The target is an HTH marR-type domain-containing protein from Alcaligenaceae.

Target sequence: MSSKRRPFFYIHQLEQLVRLQLESTLNPLGITAGQYMILSLISRHEPISSAELSRLVKITAQSMGEFIKYLERKDWILRREDPGNKRVLLIETTVAGRVLLRQCEQEVDNLEKEFFKSVSAQEMTLLEGILKKLSAGQH

Starting nanobody (VHH), numbered sequentially along the chain: EVQLVESGGGVVQPGGSLRLSCVASRITSIMQIAAWYRQTPGNQRDWLATIAVKGLTGYADSVKGRFTVSRDNAKNTVYLQMNSLRPEDTALYYCRDQVNEYWGQGTLVTVSS

Modelled complex:
């Protein structure tokens, strides 16, 4: 009578649910969950090259190029030559991009509050620790 | 079809003020991310200010402290209050819906004595 589902099945189901909720929350703002994650990473690491950004995120150079092109067309990022090395193009957020990013972060904070409302603070601390341990172990 | 209609441009002396308005000409959902740009002859449009649906704002350095973007969501209208105007603020001013990428036709602001 006891059946225990594999942890990978729970991870897969939760990832699908989180993705769906992020997309429905972010799409009205004109940004996908993937684009939001890339914009957030640019904001944290700016100025950053496209090559460095691709290494931080495990996606293809082609997919990274598509994210960058979209964000640039919206005036949410800019690219400029590195003053010390004209062969390198550095990516930075614009002021407009930071306004959008803060709006996205407010919506995601509200989403996370609701999503985790049944999870205690102690459980969240344990979960964060487990997720960090798993992420660090994957090199 | 959605069209953005700017109004409020005109001729004003240096140090004066103007308020620009931008409204959709047809029934649409509220603009989620709106922006103001301006353009002088022979140049690209310069971004000035952005406002999100819940009121977060950001400004270009060239106008910070002099221009204020605001919105009235009940009227689906976005405003640009321009104070301490200078001759270099003379330009065609555009409203943009940054989410759906619609542009208005522009409203002319001329600052001269």
């Amino acid at each position: 009578m006891s059946s225990k589902r594999r942890p990978f099945f729970y991870i897969h189901q939760l990832e699908q649910l989180v993705r769906l909720q992020l997309e429905s929350t972010l799409n009205p703002l004109g940004i996908t969950a993937g684009q939001y994650m890339i914009l957030s990473l640019i904001s944290r690491h700016e100025p950053i090259s496209s090559a460095e950004l691709s290494r931080l995120v495990k996606i293809t150079a082609q997919s990274m190029g598509e994210f960058i092109k979209y964000l640039e067309r919206k005036d949410w990022i800019l690219r400029r030559e590195d003053p010390g090395n004209k062969r390198v193009l550095l990516i930075e957020t614009t002021v407009a991009g930071r306004v959008l990013l803060r709006q996205c972060e407010q919506e995601v904070d509200n989403l996370e509050k609701e999503f985790f409302k049944s999870v205690s603070a102690q459980e969240m601390t344990l979960l964060e620790g487990i997720l960090k341990k798993l992420s660090a172990g994957q090199h | 079809e959605v069209q953005l209609v700017e109004s409020g441009g005109g001729v004003v002396q240096p140090g004066g003020s103007l308020r620009l308005s931008c409204v959709a000409s047809r029934i649409t959902s509220i603009m989620q991310i709106a922006a103001w740009y301006r353009q002088t002859p022979g140049n690209q449009r310069d971004w000035l200010a952005t406002i999100a649906v819940k009121g977060l704002t950001g400004y270009a350095d060239s106008v910070k402290g002099r221009f204020t973007v605001s919105r009235d969501n009940a009227k689906n209208t976005v405003y640009l209050q321009m104070n301490s105007l200078r001759p270099e603020d003379t330009a065609l001013y555009y409203c943009r819906d940054q989410v759906n990428e619609y542009w208005g036709q522009g409203t002319l602001v001329t600052v001269s004595s």

All structures and outcomes here are predictions from a model, and none has been checked by experiment.

## Step 1: T50M + A52H

In the binder's CDR2, Thr50 rests against target Ala96 and Val99, and Ala52 against target Gln103. The variant scores far below the starting sequence, which remains the working design. No reliable binding arrangement emerges. Both swaps add bulk facing a target helix, so either could crowd it.

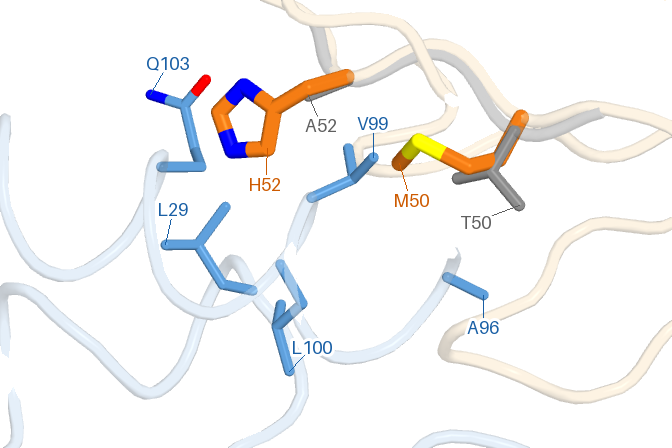
T50M + A52H overlaid on the earlier pose, with old side chains gray, new ones orange and target residues, including Ala96, Val99 and Gln103, blue. Here and below, any dashes link polar atoms that lie close in one sampled model; a bond that most other predictions lack is treated as absent in the text.

## Step 2: G58V + V99T

Binder Gly58 grazes target Val95 and Val99. The binder's own Val99, in CDR3, contacts target Leu29 and hydrogen-bonds through its backbone to target Lys74. The pair gives a much poorer predicted binder, with no dependable placement. Position 58 may lack room for valine, or polar threonine may suit the leucine contact less well.

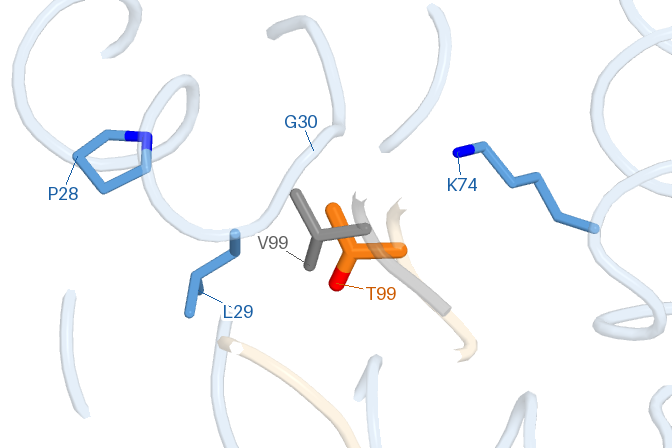
V99T beside target Pro28, Leu29, Gly30 and Lys74.

## Step 3: A52T + E101D

Binder Ala52 touches target Gln103, while Glu101 in CDR3 lies against target Arg73 and Lys74 and forms salt bridges with both. The modelled interface improves, and both swaps enter the working design.

Thr52 keeps the Gln103 contact and adds a hydrogen bond, which alanine's methyl group cannot offer. The shorter Asp101 retains both salt bridges but packs only against Lys74, and binder Thr50 loosens from target Ala96 and Val99. The new hydrogen bond is a plausible source of the gain, though neither swap is tested alone.

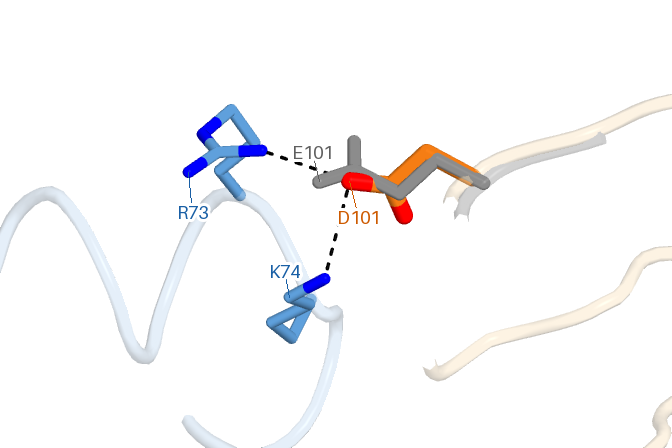
E101D beside target Arg73 and Lys74.

## Step 4: I33G + Q98Y

Ile33 in CDR1 sits against target Leu100. Gln98 in CDR3 hydrogen-bonds to target Lys74 through both backbone and side chain. This variant is expected to be a far weaker binder, and its contacts cannot be trusted. Glycine would remove a hydrophobic contact, and a tyrosine ring may be too large for position 98.

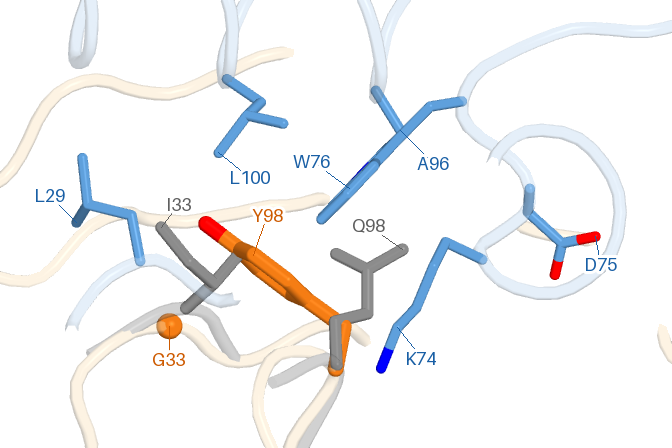
I33G + Q98Y overlaid on the earlier pose, near target Leu29, Lys74, Trp76 and Leu100.

## Step 5: T50Y + G58D

Binder Thr50 now only brushes target Ala96 and Val99, as Gly58 does target Val95 and Val99. The result scores far below the working design and has no convincing pose. This nonpolar stretch of helix may accommodate a bulky ring or a partly buried charge poorly.

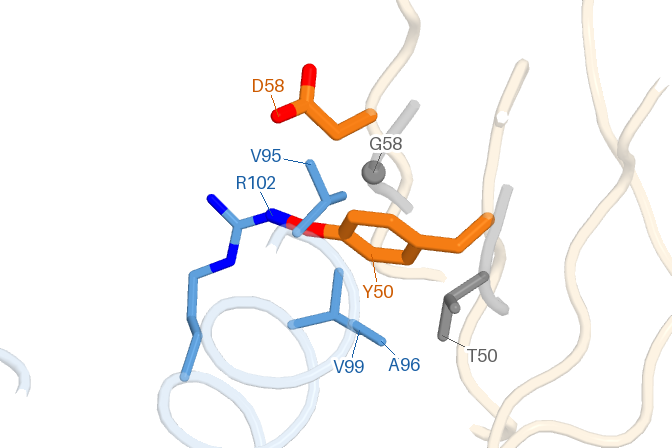
T50Y + G58D beside target Val95, Ala96, Val99 and Arg102.

## Step 6: L56Q + Q98F

Leu56 in CDR2 lies along target Arg102 and Gln103, and binder Gln98 hydrogen-bonds to target Lys74. Predicted binding is much poorer, and the model cannot settle on a complex. Leucine probably covers the hydrocarbon parts of those long side chains better than glutamine does, and an aromatic ring at 98 is again a suspect.

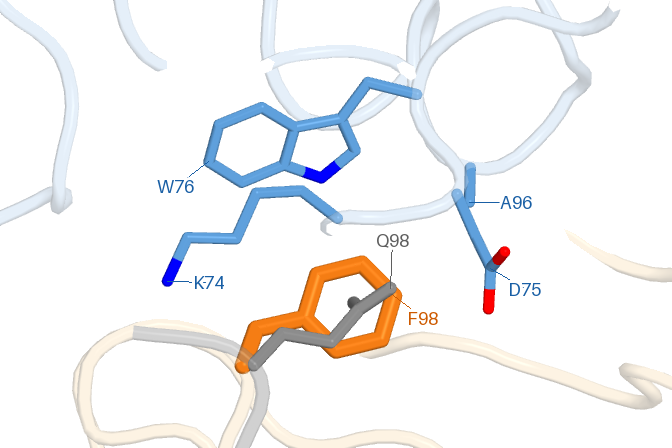
Q98F overlaid on the earlier pose, near target Lys74, Asp75, Trp76 and Ala96.

## Step 7: T52S + D101N

Binder Thr52 touches and hydrogen-bonds to target Gln103, while Asp101 pairs with target Arg73 and Lys74. The variant scores far below the working design, with its placement uncertain. Serine keeps the hydroxyl but drops a methyl group, and asparagine keeps the shape but drops the charge, so lost packing or lost salt bridges could be responsible.

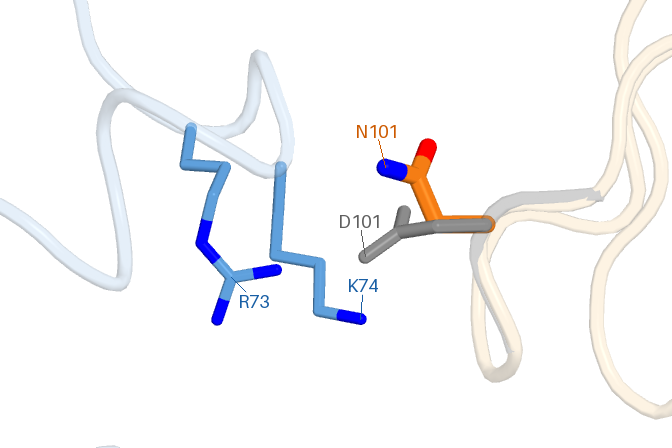
D101N overlaid on the earlier pose, near target Arg73 and Lys74.

## Step 8: L56I + D101G

Binder Leu56 contacts target Arg102 and Gln103, and Asp101 supplies the salt bridges to target Arg73 and Lys74. The modelled interface deteriorates, though less severely than in step 7.

Ile56 keeps leucine's partners and also reaches target Gln106, and binder Thr50 regains contact with target Val99. Gly101 makes no lasting contact. The missing salt bridges probably outweigh the added packing. Since a pose survives without them, charge loss alone may not explain step 7.

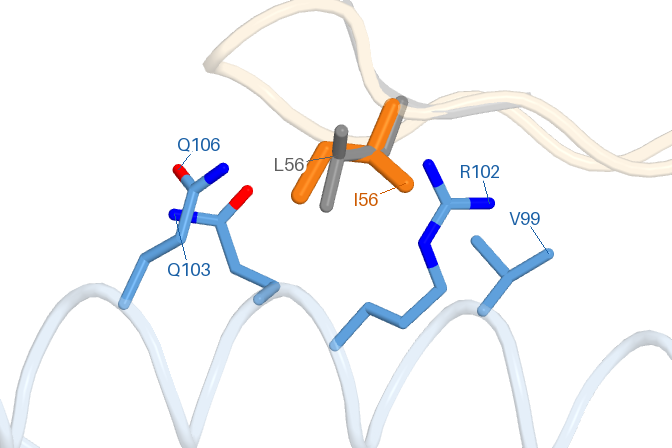
L56I beside target Val99, Arg102, Gln103 and Gln106.

## Step 9: K54R + Q98N

Lys54 in CDR2 leans on target Gln103 and forms a salt bridge with target Glu107, while binder Gln98 bonds to target Lys74. A far weaker binder is expected, and no trustworthy pose is found. Both swaps preserve chemical class, so reach or shape may matter, but there are no contacts to show how.

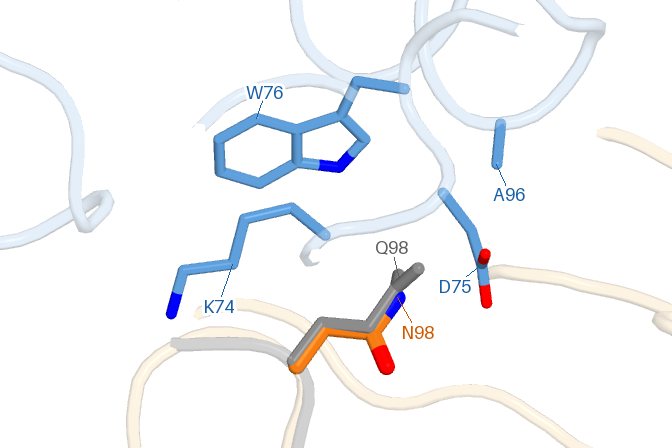
Q98N overlaid on the earlier pose, near target Lys74, Asp75, Trp76 and Ala96.

## Step 10: K54L + R96D

Binder Lys54 pairs with target Glu107. Arg96 in CDR3 pairs with target Asp75 and hydrogen-bonds to the backbone of target Arg73. The combination scores far below the working design and cannot be placed reliably. Leucine cannot form a salt bridge and aspartate would face another acid, so poor charge matching is the likely cause.

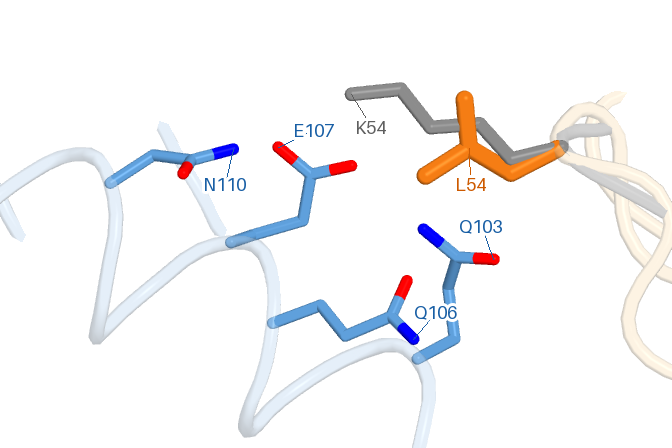
K54L overlaid on the earlier pose, near target Gln103, Gln106, Glu107 and Asn110.

## Step 11: L56F + V99L

Binder Leu56 rests on target Arg102 and Gln103. Binder Val99 touches target Leu29 and Gly30, with its backbone bonded to target Lys74. The modelled interface deteriorates sharply.

Both new residues keep those contacts, and Phe56 adds target Gln106. Binder Gln32 and Ile33 gain packing against target Pro28 and Trp76, respectively, but Gln98 loses its backbone hydrogen bond to Lys74. That may reflect a shift in CDR3, although the contacts do not readily explain so large a drop.

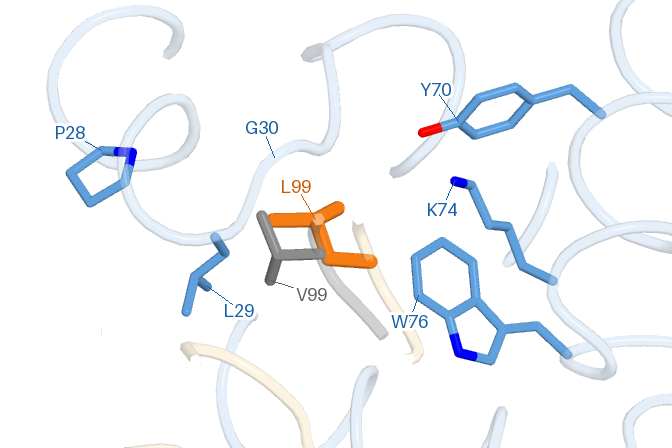
V99L among target Pro28, Leu29, Gly30, Tyr70, Lys74 and Trp76.

## Step 12: T52S + D101E

Binder Thr52 bonds to target Gln103, and Asp101 to target Arg73 and Lys74. This is a much poorer predicted binder, lacking a credible pose. Glu101 formed both salt bridges in the starting design, which casts some suspicion on Ser52, also present in step 7. The longer acid could still contribute.

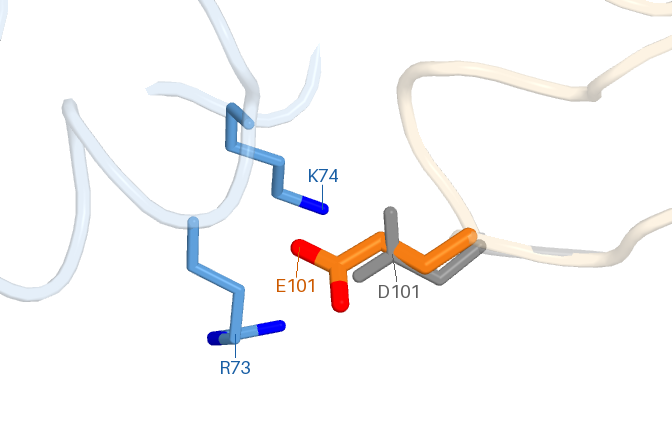
D101E overlaid on the earlier pose, near target Arg73 and Lys74.

## Step 13: V53S + D101E

Val53 in CDR2 has no persistent contact with the target, while binder Asp101 pairs with target Arg73 and Lys74. The variant scores far below the working design, and its binding mode is unresolved. Val53 may support the shape of its loop. Alternatively, Glu101, shared with step 12, may fit less well than aspartate.

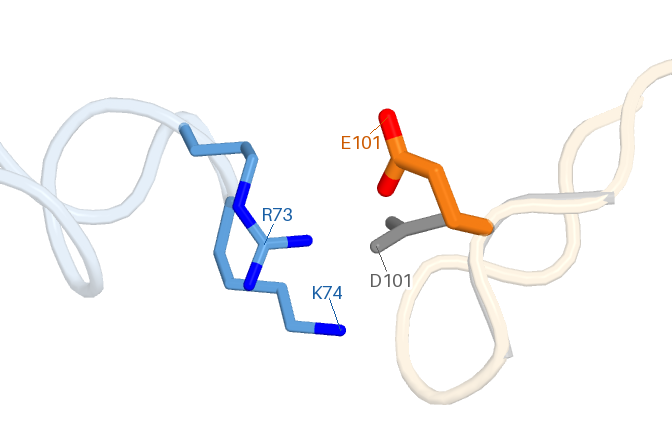
Target Arg73 and Lys74, with D101E overlaid on the earlier pose.

## Step 14: Q32N + T50G

Gln32 in CDR1 only skims target Pro28 and Leu29, and binder Thr50 has similarly faint contact with target Ala96 and Val99. The variant is expected to be a stronger binder and becomes the working design.

Asn32 hydrogen-bonds to the backbone of Pro28, and neighbouring binder Ile33 now reaches Leu29. Gly50 has no stable target contact. The shorter amide may seat CDR1 better, though removing the side chain at 50 could also help the binder settle.

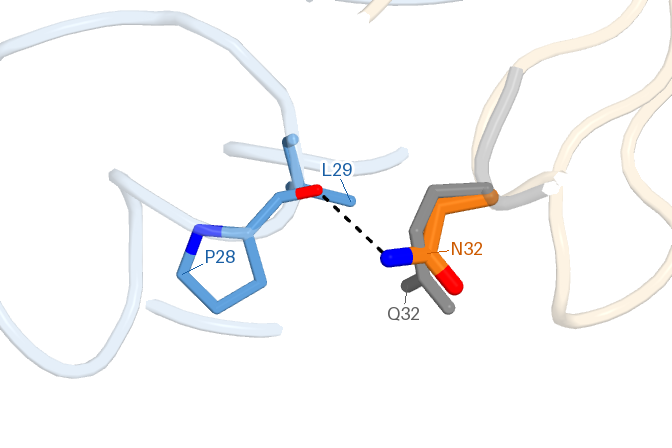
Q32N beside target Pro28 and Leu29.

## Step 15: G50M + Q98A

Binder Gly50 has no side chain to offer, and Gln98 bonds to target Lys74 through backbone and side chain. The pair scores above the working design, and both swaps are carried forward.

Met50 packs against target Ala96 and Val99. Ala98 keeps the backbone bond to Lys74, while the side-chain bond disappears, as does a backbone bond from binder Thr57 to target Arg102. Flexible, nonpolar methionine may more than repay these losses, and a small residue at 98 may ease the fit. This points toward His52 as the problem in step 1, although the surrounding sequence has since changed.

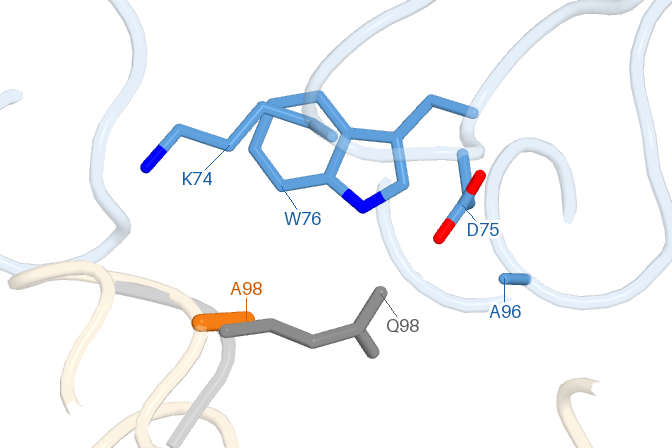
Q98A beside target Lys74, Asp75, Trp76 and Ala96.

## Step 16: L56R + G58I

Binder Leu56 lies against target Arg102 and Gln103, and Gly58 lightly meets target Val95 and Val99. The result is a far poorer predicted binder, with no reliable arrangement. Arg56 may be repelled by Arg102, and isoleucine may crowd the helix, as valine and aspartate at 58 may also do.

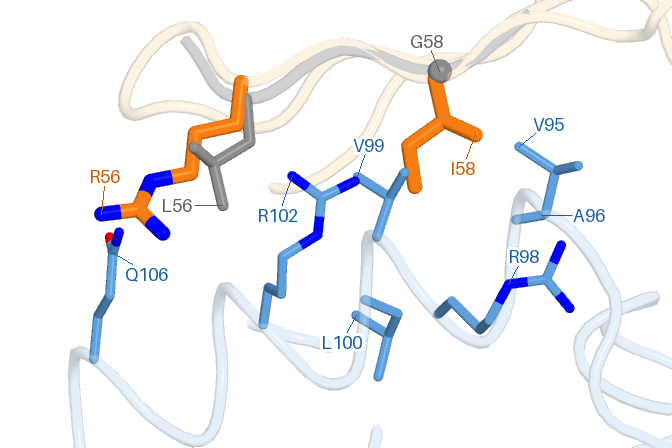
L56R + G58I overlaid on the earlier pose, near target Val95, Arg98, Val99, Arg102 and Gln106.

## The resulting design

The best design is the one from step 15. It carries Q32N + T50M + A52T + Q98A + E101D, scores far above the start and has a confidently predicted interface.

Final sequence: EVQLVESGGGVVQPGGSLRLSCVASRITSIMNIAAWYRQTPGNQRDWLAMITVKGLTGYADSVKGRFTVSRDNAKNTVYLQMNSLRPEDTALYYCRDAVNDYWGQGTLVTVSS

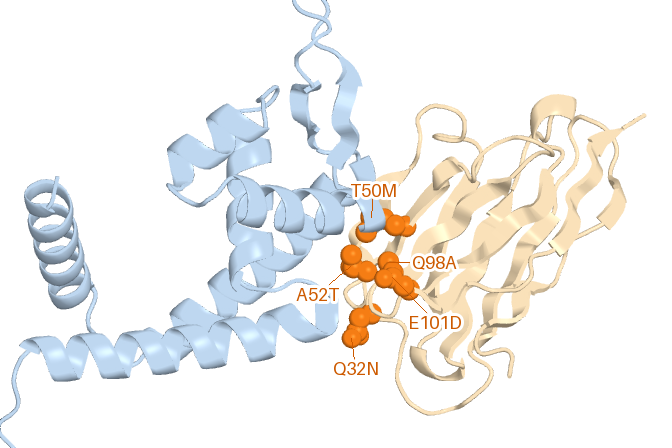
The whole final complex, with the target pale blue, the binder pale orange and side chains that differ from the start as orange spheres.

## What the predictions favor

The predictions favor matched charges: binder Asp101 against target Arg73 and Lys74, binder Arg96 against target Asp75, and binder Lys54 against target Glu107. Short polar side chains suit binder positions 32 and 52, where asparagine bonds to the target's Pro28 backbone and threonine to its Gln103. Framework Tyr37, never varied, bonds to target Asp75.

Nonpolar residues supply much of the packing. Binder Trp47 and Met50 together cover target Val95, Ala96 and Val99. Binder Ile33 meets target Leu29 and Leu100, and binder Leu56 lies along target Arg102 and Gln103. Binder Val99 covers target Pro28 to Gly30 and, like Ala98, holds target Lys74 through its backbone.

The predictions disfavor variants that remove or reverse the paired charges, put an aromatic ring at binder position 98, enlarge Gly58, trim Thr52 to serine, or replace the binder's Leu56 or Val99. Added contacts alone do not ensure a better design. Because the swaps all come in pairs, each preference at a single position remains an inference.